# Substitutions in a minibinder against an IS200/IS605 family transposase

Target transposase: MSQTLVSLLVHIVFSTKHREALITAEIEPSLYAYLGGIARTHQSRLLTAGGTANHVHLLISLSKTIALSDLLEKIKAGSSKWIKTQGTQFRAFHWQDGYGAFSIGASQIPALKTYIGRQKEHHVKKTFEEELIELLTKYGIEYNDKYLWD

Starting minibinder: SEEEREFARGMAILMGRVEYLRLLREDPDSPRVERAAERFGDALFDSGDFERLAELAERHGDRYEAEFREVLRMLNEELVREHERSRRRLQ

The two are predicted to dock like this:
Amino acid sequence: MSQTLVSLLVHIVFSTKHREALITAEIEPSLYAYLGGIARTHQSRLLTAGGTANHVHLLISLSKTIALSDLLEKIKAGSSKWIKTQGTQFRAFHWQDGYGAFSIGASQIPALKTYIGRQKEHHVKKTFEEELIELLTKYGIEYNDKYLWD
Amino acid sequence: SEEEREFARGMAILMGRVEYLRLLREDPDSPRVERAAERFGDALFDSGDFERLAELAERHGDRYEAEFREVLRMLNEELVREHERSRRRLQ
Repeated sequence: MSQTLVSLLVHIVFSTKHREALITAEIEPSLYAYLGGIARTHQSRLLTAGGTANHVHLLISLSKTIALSDLLEKIKAGSSKWIKTQGTQFRAFHWQDGYGAFSIGASQIPALKTYIGRQKEHHVKKTFEEELIELLTKYGIEYNDKYLWD
Repeated sequence: SEEEREFARGMAILMGRVEYLRLLREDPDSPRVERAAERFGDALFDSGDFERLAELAERHGDRYEAEFREVLRMLNEELVREHERSRRRLQ
């Protein structure tokens, strides 16, 4: 039997629709656990997660058997439905349509885990919008301002 | 009623998922985990089950809602523990 050995690591970011502050501190651990469970169902692994009330950062080891866009669709759809069942305060919950995704090397994992773990500190002075633009610039990704926040 | 029986069946399934996660935490290599996974594991993250049970609980009053919320709380606790264990293994 052949063995396929891959390292496909992706840093993924996306917000709630309109950056609404709907992710409460109380639901946060359960939300991240649920996201990790969805990833595991699709042979992928959520290595770390973090964020603020209006957005999440995921570090995912992506399976060779699923396209990134397919995994993110399952993550977003499943978690949106799940969180709406967790309390009436979540009935209006929606994710934005898009996401940012940036491939990383294994040597970047420790620094990225620290960055993701400190999201609330990071956003004392910086909005998610500013953070996303910095990431897109860092990775040289062209974007259209008009569609960035959809 | 039929909806009450449907709710009871769904709640039993959710409790089976809680038991599966506890077994996975306590003895992940056990043959019992494999059997439990076949019954409860692959649908664990199918949010349609939660949506239907939430709907039924809402229609049938505060006692049903309280029962649903308690099982959800138990399930979420086990999910968090499993996530933390899984994350440490992948480190």

The site was mostly helical, comprising target residues from P29 to H42 and from K74 to Q86, with a strand from R45 to A49 alongside. The 91-residue binder met it with its second, third and fourth helices. All structures and binding effects described here were calculated, and none was measured. A script chose the substitutions, and each variant was compared with the template, the best design up to that point.

## D to E at position 46

Binder D46, in the second helix, only grazed target Y34. Lengthening it to E brought a large predicted loss. The variant had no reliable pose, which so marginal a contact did not explain.

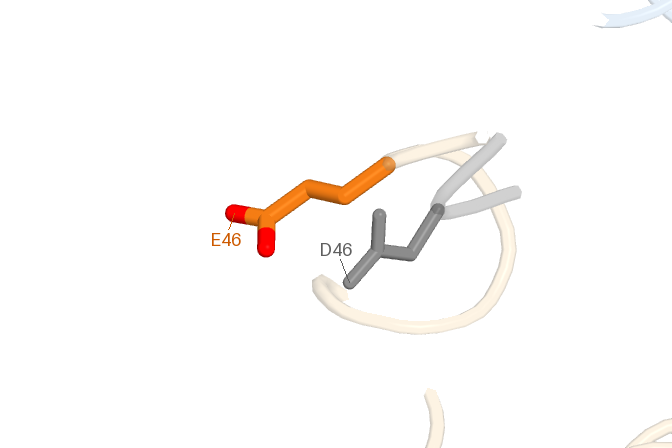
D to E at position 46, with no target residue near enough to draw; close-ups show old side chains in gray, new ones in orange and target residues in blue. Dashes in these pictures mark polar contacts in a single prediction; the discussion ignores those that don't recur across predictions.

## H to F at position 83

In the fourth helix, binder H83 rested on target A33 and L46. The variant with F ranked higher and became the template. F83 kept both contacts and added target Y32, while binder E82 gained a salt bridge to target R40. A nonpolar ring probably suited this hydrophobic patch better than the polar imidazole.

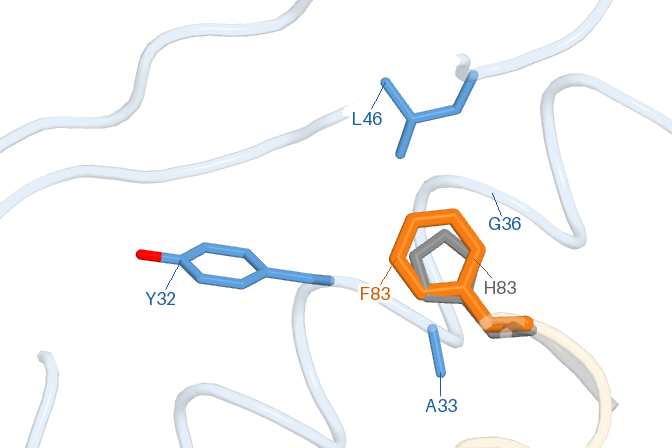
H to F at position 83, with target Y32, A33, G36 and L46.

## N to P at position 76 and R to L at position 87

Binder N76 lay against target S30 and hydrogen-bonded to Q86, while binder R87 skimmed the target strand at L47 to A49. The calculation strongly disfavored the pair and gave no dependable pose. Proline lacks the side-chain amide and disrupts helices, making it the likelier cause, though it was not tested alone.

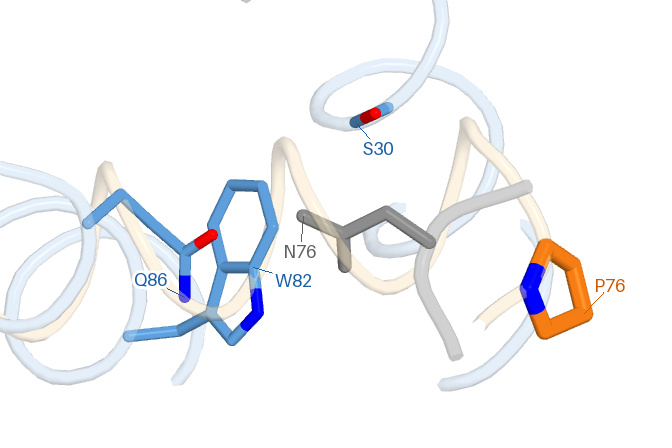
N to P at position 76, overlaid on the template pose, with target S30, W82 and Q86.

## S to E at position 47

Binder S47 sat against target G78 and W82. With E there, the design ranked far lower. The pose shifted, E47 found no steady partner, and binder A54 and N76 left target T85 and S30, respectively. A long, charged side chain probably could not fit where serine had approached the target helix.

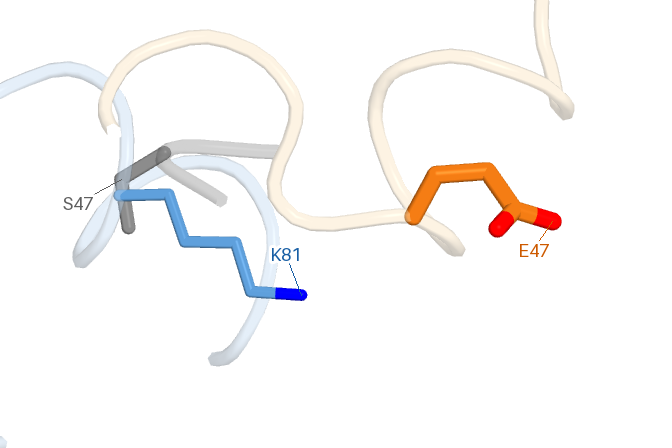
S to E at position 47, with the old binder overlaid on the new pose and target K81 drawn.

## D to L at position 49 and L to F at position 75

Neither binder D49, in the third helix, nor L75, in the fourth, touched the target consistently. Together the substitutions gave a predicted gain, and both were carried forward. L49 remained out of contact, but F75 reached target Y34, and binder S47 gained hydrogen bonds to target Y34 and the G78 backbone. The added aromatic packing was a plausible cause, although L49 may have helped indirectly.

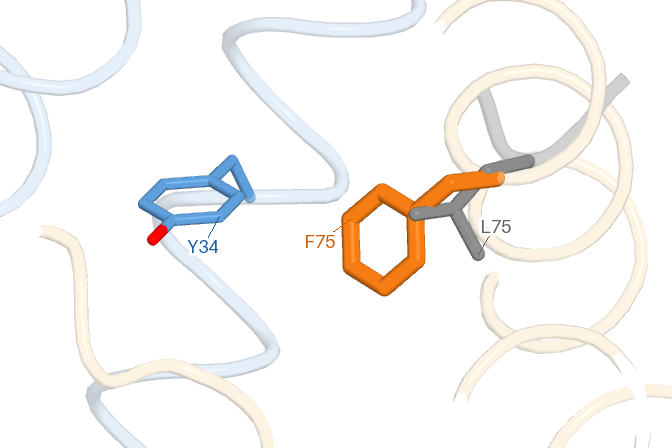
L to F at position 75, with target Y34.

## N to T at position 76 and E to R at position 82

Binder N76 now touched target S30 and hydrogen-bonded to W82 and Q86, while binder E82 paired with target R40. The predicted loss was large. T76 kept only the S30 contact, and R82 put a positive charge beside target R40. Lost hydrogen bonds and charge repulsion could both have contributed.

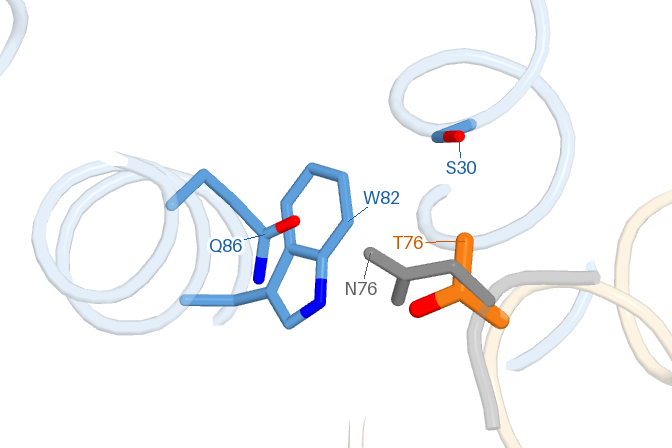
N to T at position 76, with target S30, W82 and Q86.

## A to G at position 54, L to A at 72, F to S at 75 and F to V at 83

Binder A54 contacted target T85, L72 contacted Q86, F75 contacted Y34, and F83 covered the Y32, A33 and L46 patch. This variant ranked far below the template and could not be placed with confidence. Every substitution shrank a contacting side chain, so the loss of packing was probably cumulative.

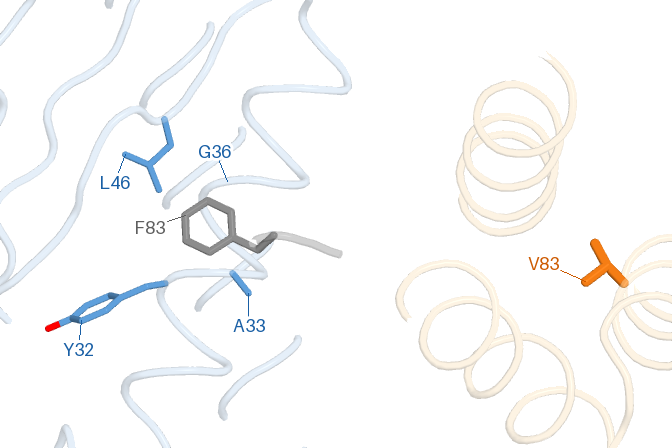
F to V at position 83, overlaid on the template pose, with target Y32, A33, G36 and L46.

## F to W at position 83

Binder F83, lying on target Y32, A33 and L46, was enlarged to W. The ranking was essentially unchanged, and the template kept F. W83 held A33 and L46 but not Y32, suggesting that the patch accepted either ring about equally.

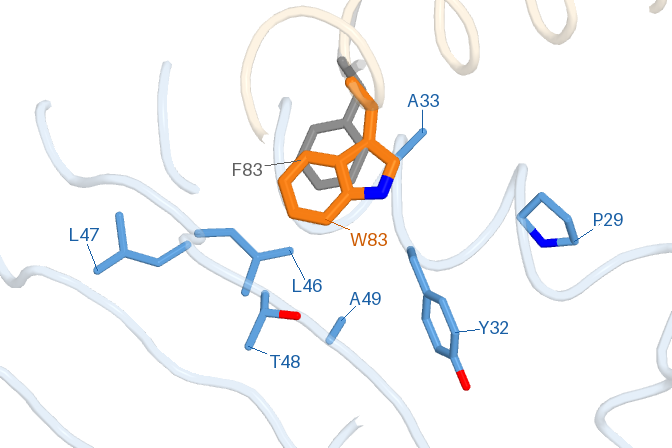
F to W at position 83, with target residues including Y32, A33, L46 and T48.

## E to D at position 51, A to K at 54, F to L at 83 and L to R at 90

Binder E51 touched target K81, A54 touched T85, F83 occupied its hydrophobic patch, and L90 lay on target R45. The combination was heavily disfavored by the calculation, and no trustworthy pose emerged. Removing the ring and adding positive charges near target K81 and R45 were possible causes that could not be separated.

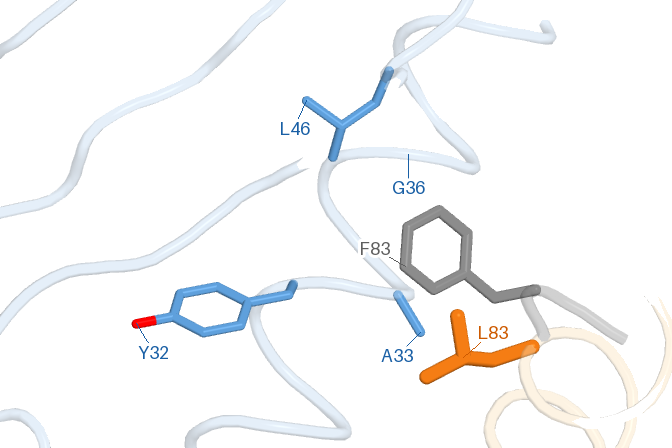
F to L at position 83, overlaid on the template pose, with target Y32, A33, G36 and L46.

## S to R at position 47, A to E at 66, N to M at 76 and F to V at 83

Binder S47 hydrogen-bonded to target Y34 and G78, and N76 to target W82 and Q86. Binder A66 had no regular partner, and F83 covered target Y32, A33 and L46. A large predicted loss followed, with no credible pose. Crowding at 47, lost hydrogen bonds and reduced packing at 83 may all have played a part.

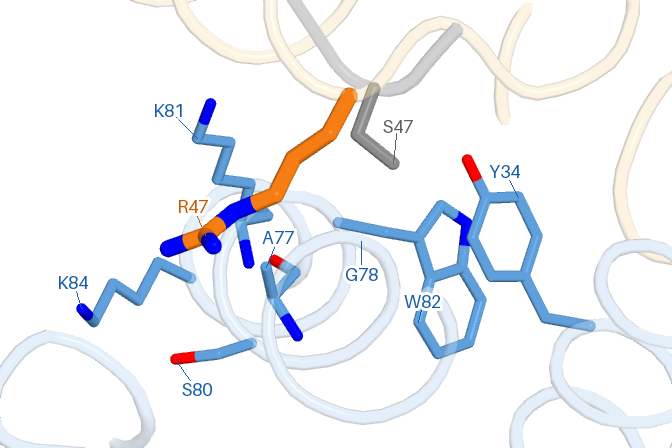
S to R at position 47, overlaid on the template pose, with target residues including Y34, G78, K81 and W82.

## R to A at position 17, D to E at 46, F to W at 83 and R to E at 88

Binder R17 and R88 made no steady target contact, D46 brushed target Y34, and F83 sat on target Y32, A33 and L46. This variant ranked higher, and all four substitutions entered the template.

E46 hydrogen-bonded to target H42 and formed a salt bridge with K74, while W83 covered target A33, L46 and T48. Binder L24 reached target R40, the backbone hydrogen bond to target Y34 passed from binder F45 to L44, and binder S47 lost its hydrogen bonds.

Alone, E46 had been strongly disfavored in the starting design and W83 had been neutral, so the gain apparently depended on context. Removing two arginines may also have eased the approach to a site bearing several basic residues.

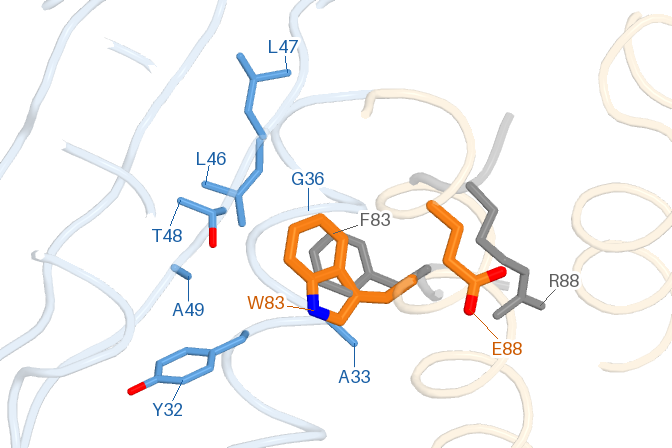
F to W at position 83 and R to E at position 88, with target residues including Y32, A33, L46 and T48.

## F to Q at position 45 and L to R at position 72

Binder F45 packed against target Y34, G37 and I38, and binder L72 against target Q86. The calculation disfavored the pair. Q45 made no lasting contact, and the salt bridge from binder E46 to target K74 disappeared. R72 gained a hydrogen bond to the target T85 backbone, which apparently did not make up for the missing ring.

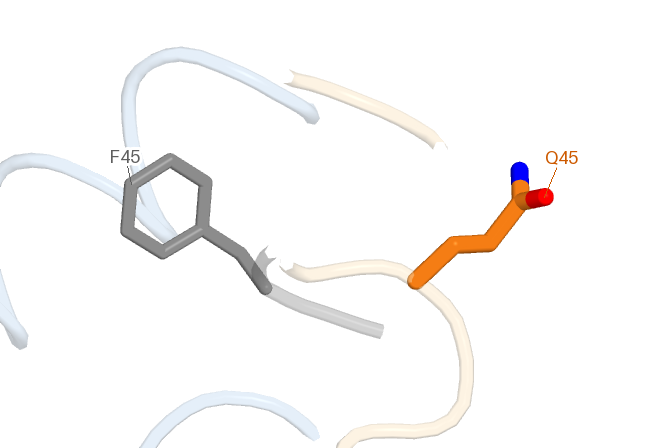
F to Q at position 45, with the old binder overlaid on the new pose and no target residue near enough to draw.

## S to P at position 86

Binder S86 made only glancing contact with target R40. Proline there ranked lower and had no steady target contact. With so little contact to lose, the likelier cause was strain in the fourth helix near W83.

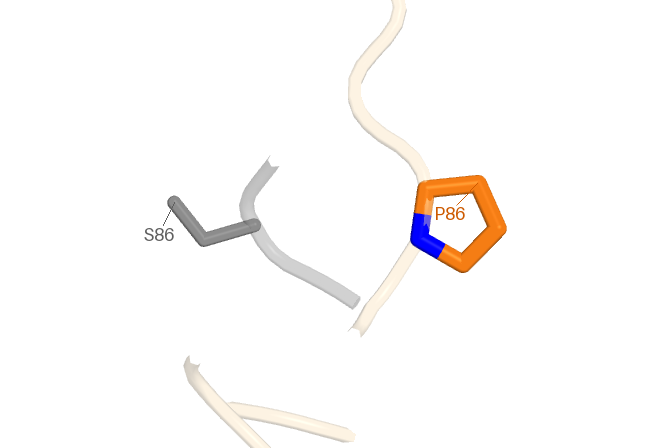
S to P at position 86, with the old binder overlaid on the new pose and no target residue near enough to draw.

## F to K at position 50 and L to V at position 79

Binder F50 lay against target Y34 and W82, and binder L79 against target A33 and Y34. The result was a large predicted loss. K50 hydrogen-bonded to Y34 but left W82, and V79 reached only A33. Both substitutions stripped hydrophobic cover from target Y34, probably costing more than a hydrogen bond returned.

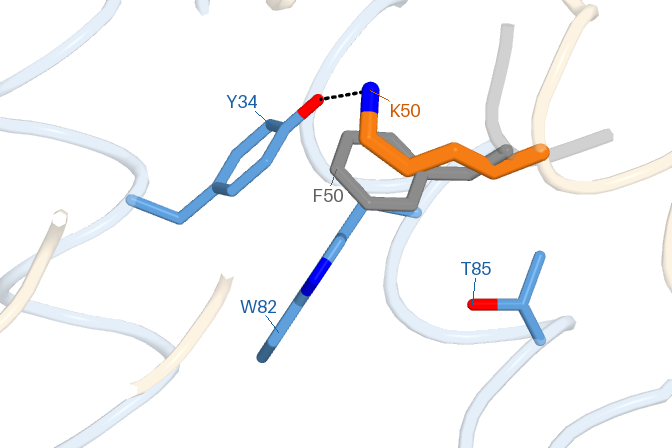
F to K at position 50, with target Y34, W82 and T85.

## E to D at position 46, E to L at 82, W to V at 83 and R to L at 87

Binder E46 engaged target H42 and K74, E82 paired with R40, W83 covered A33, L46 and T48, and R87 grazed the strand. The variant fell far down the ranking. Both salt bridges vanished, V83 touched only target A33, and L87 had no steady partner. The shorter D46 evidently could not reach K74, but its share of the loss was not isolated.

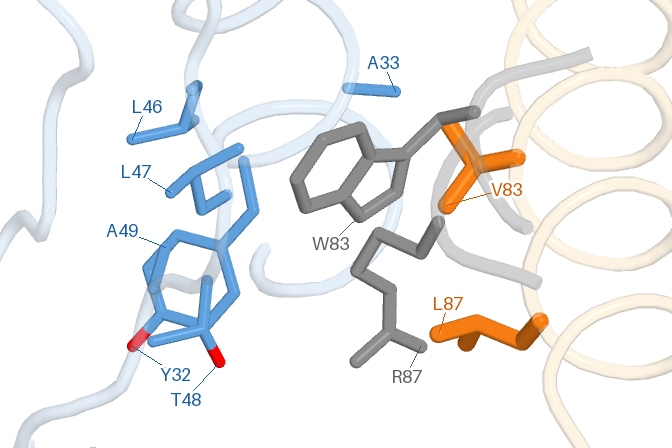
W to V at position 83 and R to L at position 87, with target Y32, A33 and L46 to A49.

## F to E at position 50 and L to Y at position 72

Binder F50 contacted target Y34 and W82, and binder L72 contacted target Q86. This pair was strongly disfavored by the calculation. E50 hydrogen-bonded to target Y34 and Y72 to target T85 and Q86, but position 50 lost W82 and the salt bridge to target R40 broke. As with lysine, a charged residue at 50 seemed a poor replacement for the ring, though neither was tested alone.

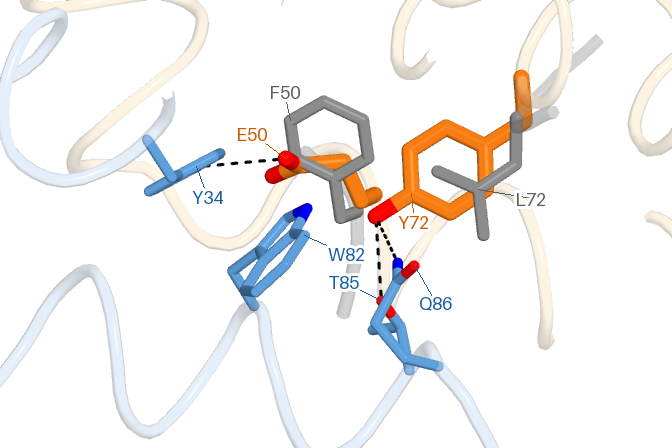
F to E at position 50 and L to Y at position 72, with target Y34, W82, T85 and Q86.

## What the predictions favor against this target

The best design ranked far above the start and had a confidently modelled interface. It carried A17, E46, L49, F75, W83 and E88.

Its sequence: SEEEREFARGMAILMGAVEYLRLLREDPDSPRVERAAERFGDALFESGLFERLAELAERHGDRYEAEFREVLRMFNEELVREWERSRERLQ

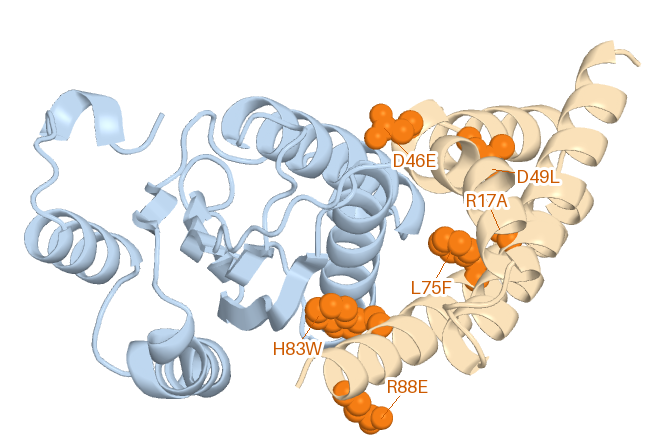
The final complex, with the target in pale blue, the binder in pale orange and side chains differing from the start as orange spheres.

The predictions favored hydrophobic packing around target Y34, supplied by binder F45, F50, F75 and L79, with F50 also reaching target W82. They favored a large aromatic ring, F or W, at binder position 83 over target A33 and L46.

Around this core, the preferred design placed binder E82 against target R40, the amide of binder N76 against target Q86, and binder A54 and L72 against target T85 and Q86. Binder E46 reached target H42 and K74, but was favored only in combination with other substitutions.

The calculations argued against long, charged side chains at binder position 47, proline in the fourth helix, and positive charge facing target R40. They also disfavored variants that traded the interface rings for small or polar residues, even when new hydrogen bonds formed. Much of this evidence came from combined substitutions, so it supports the overall pattern more firmly than any single position.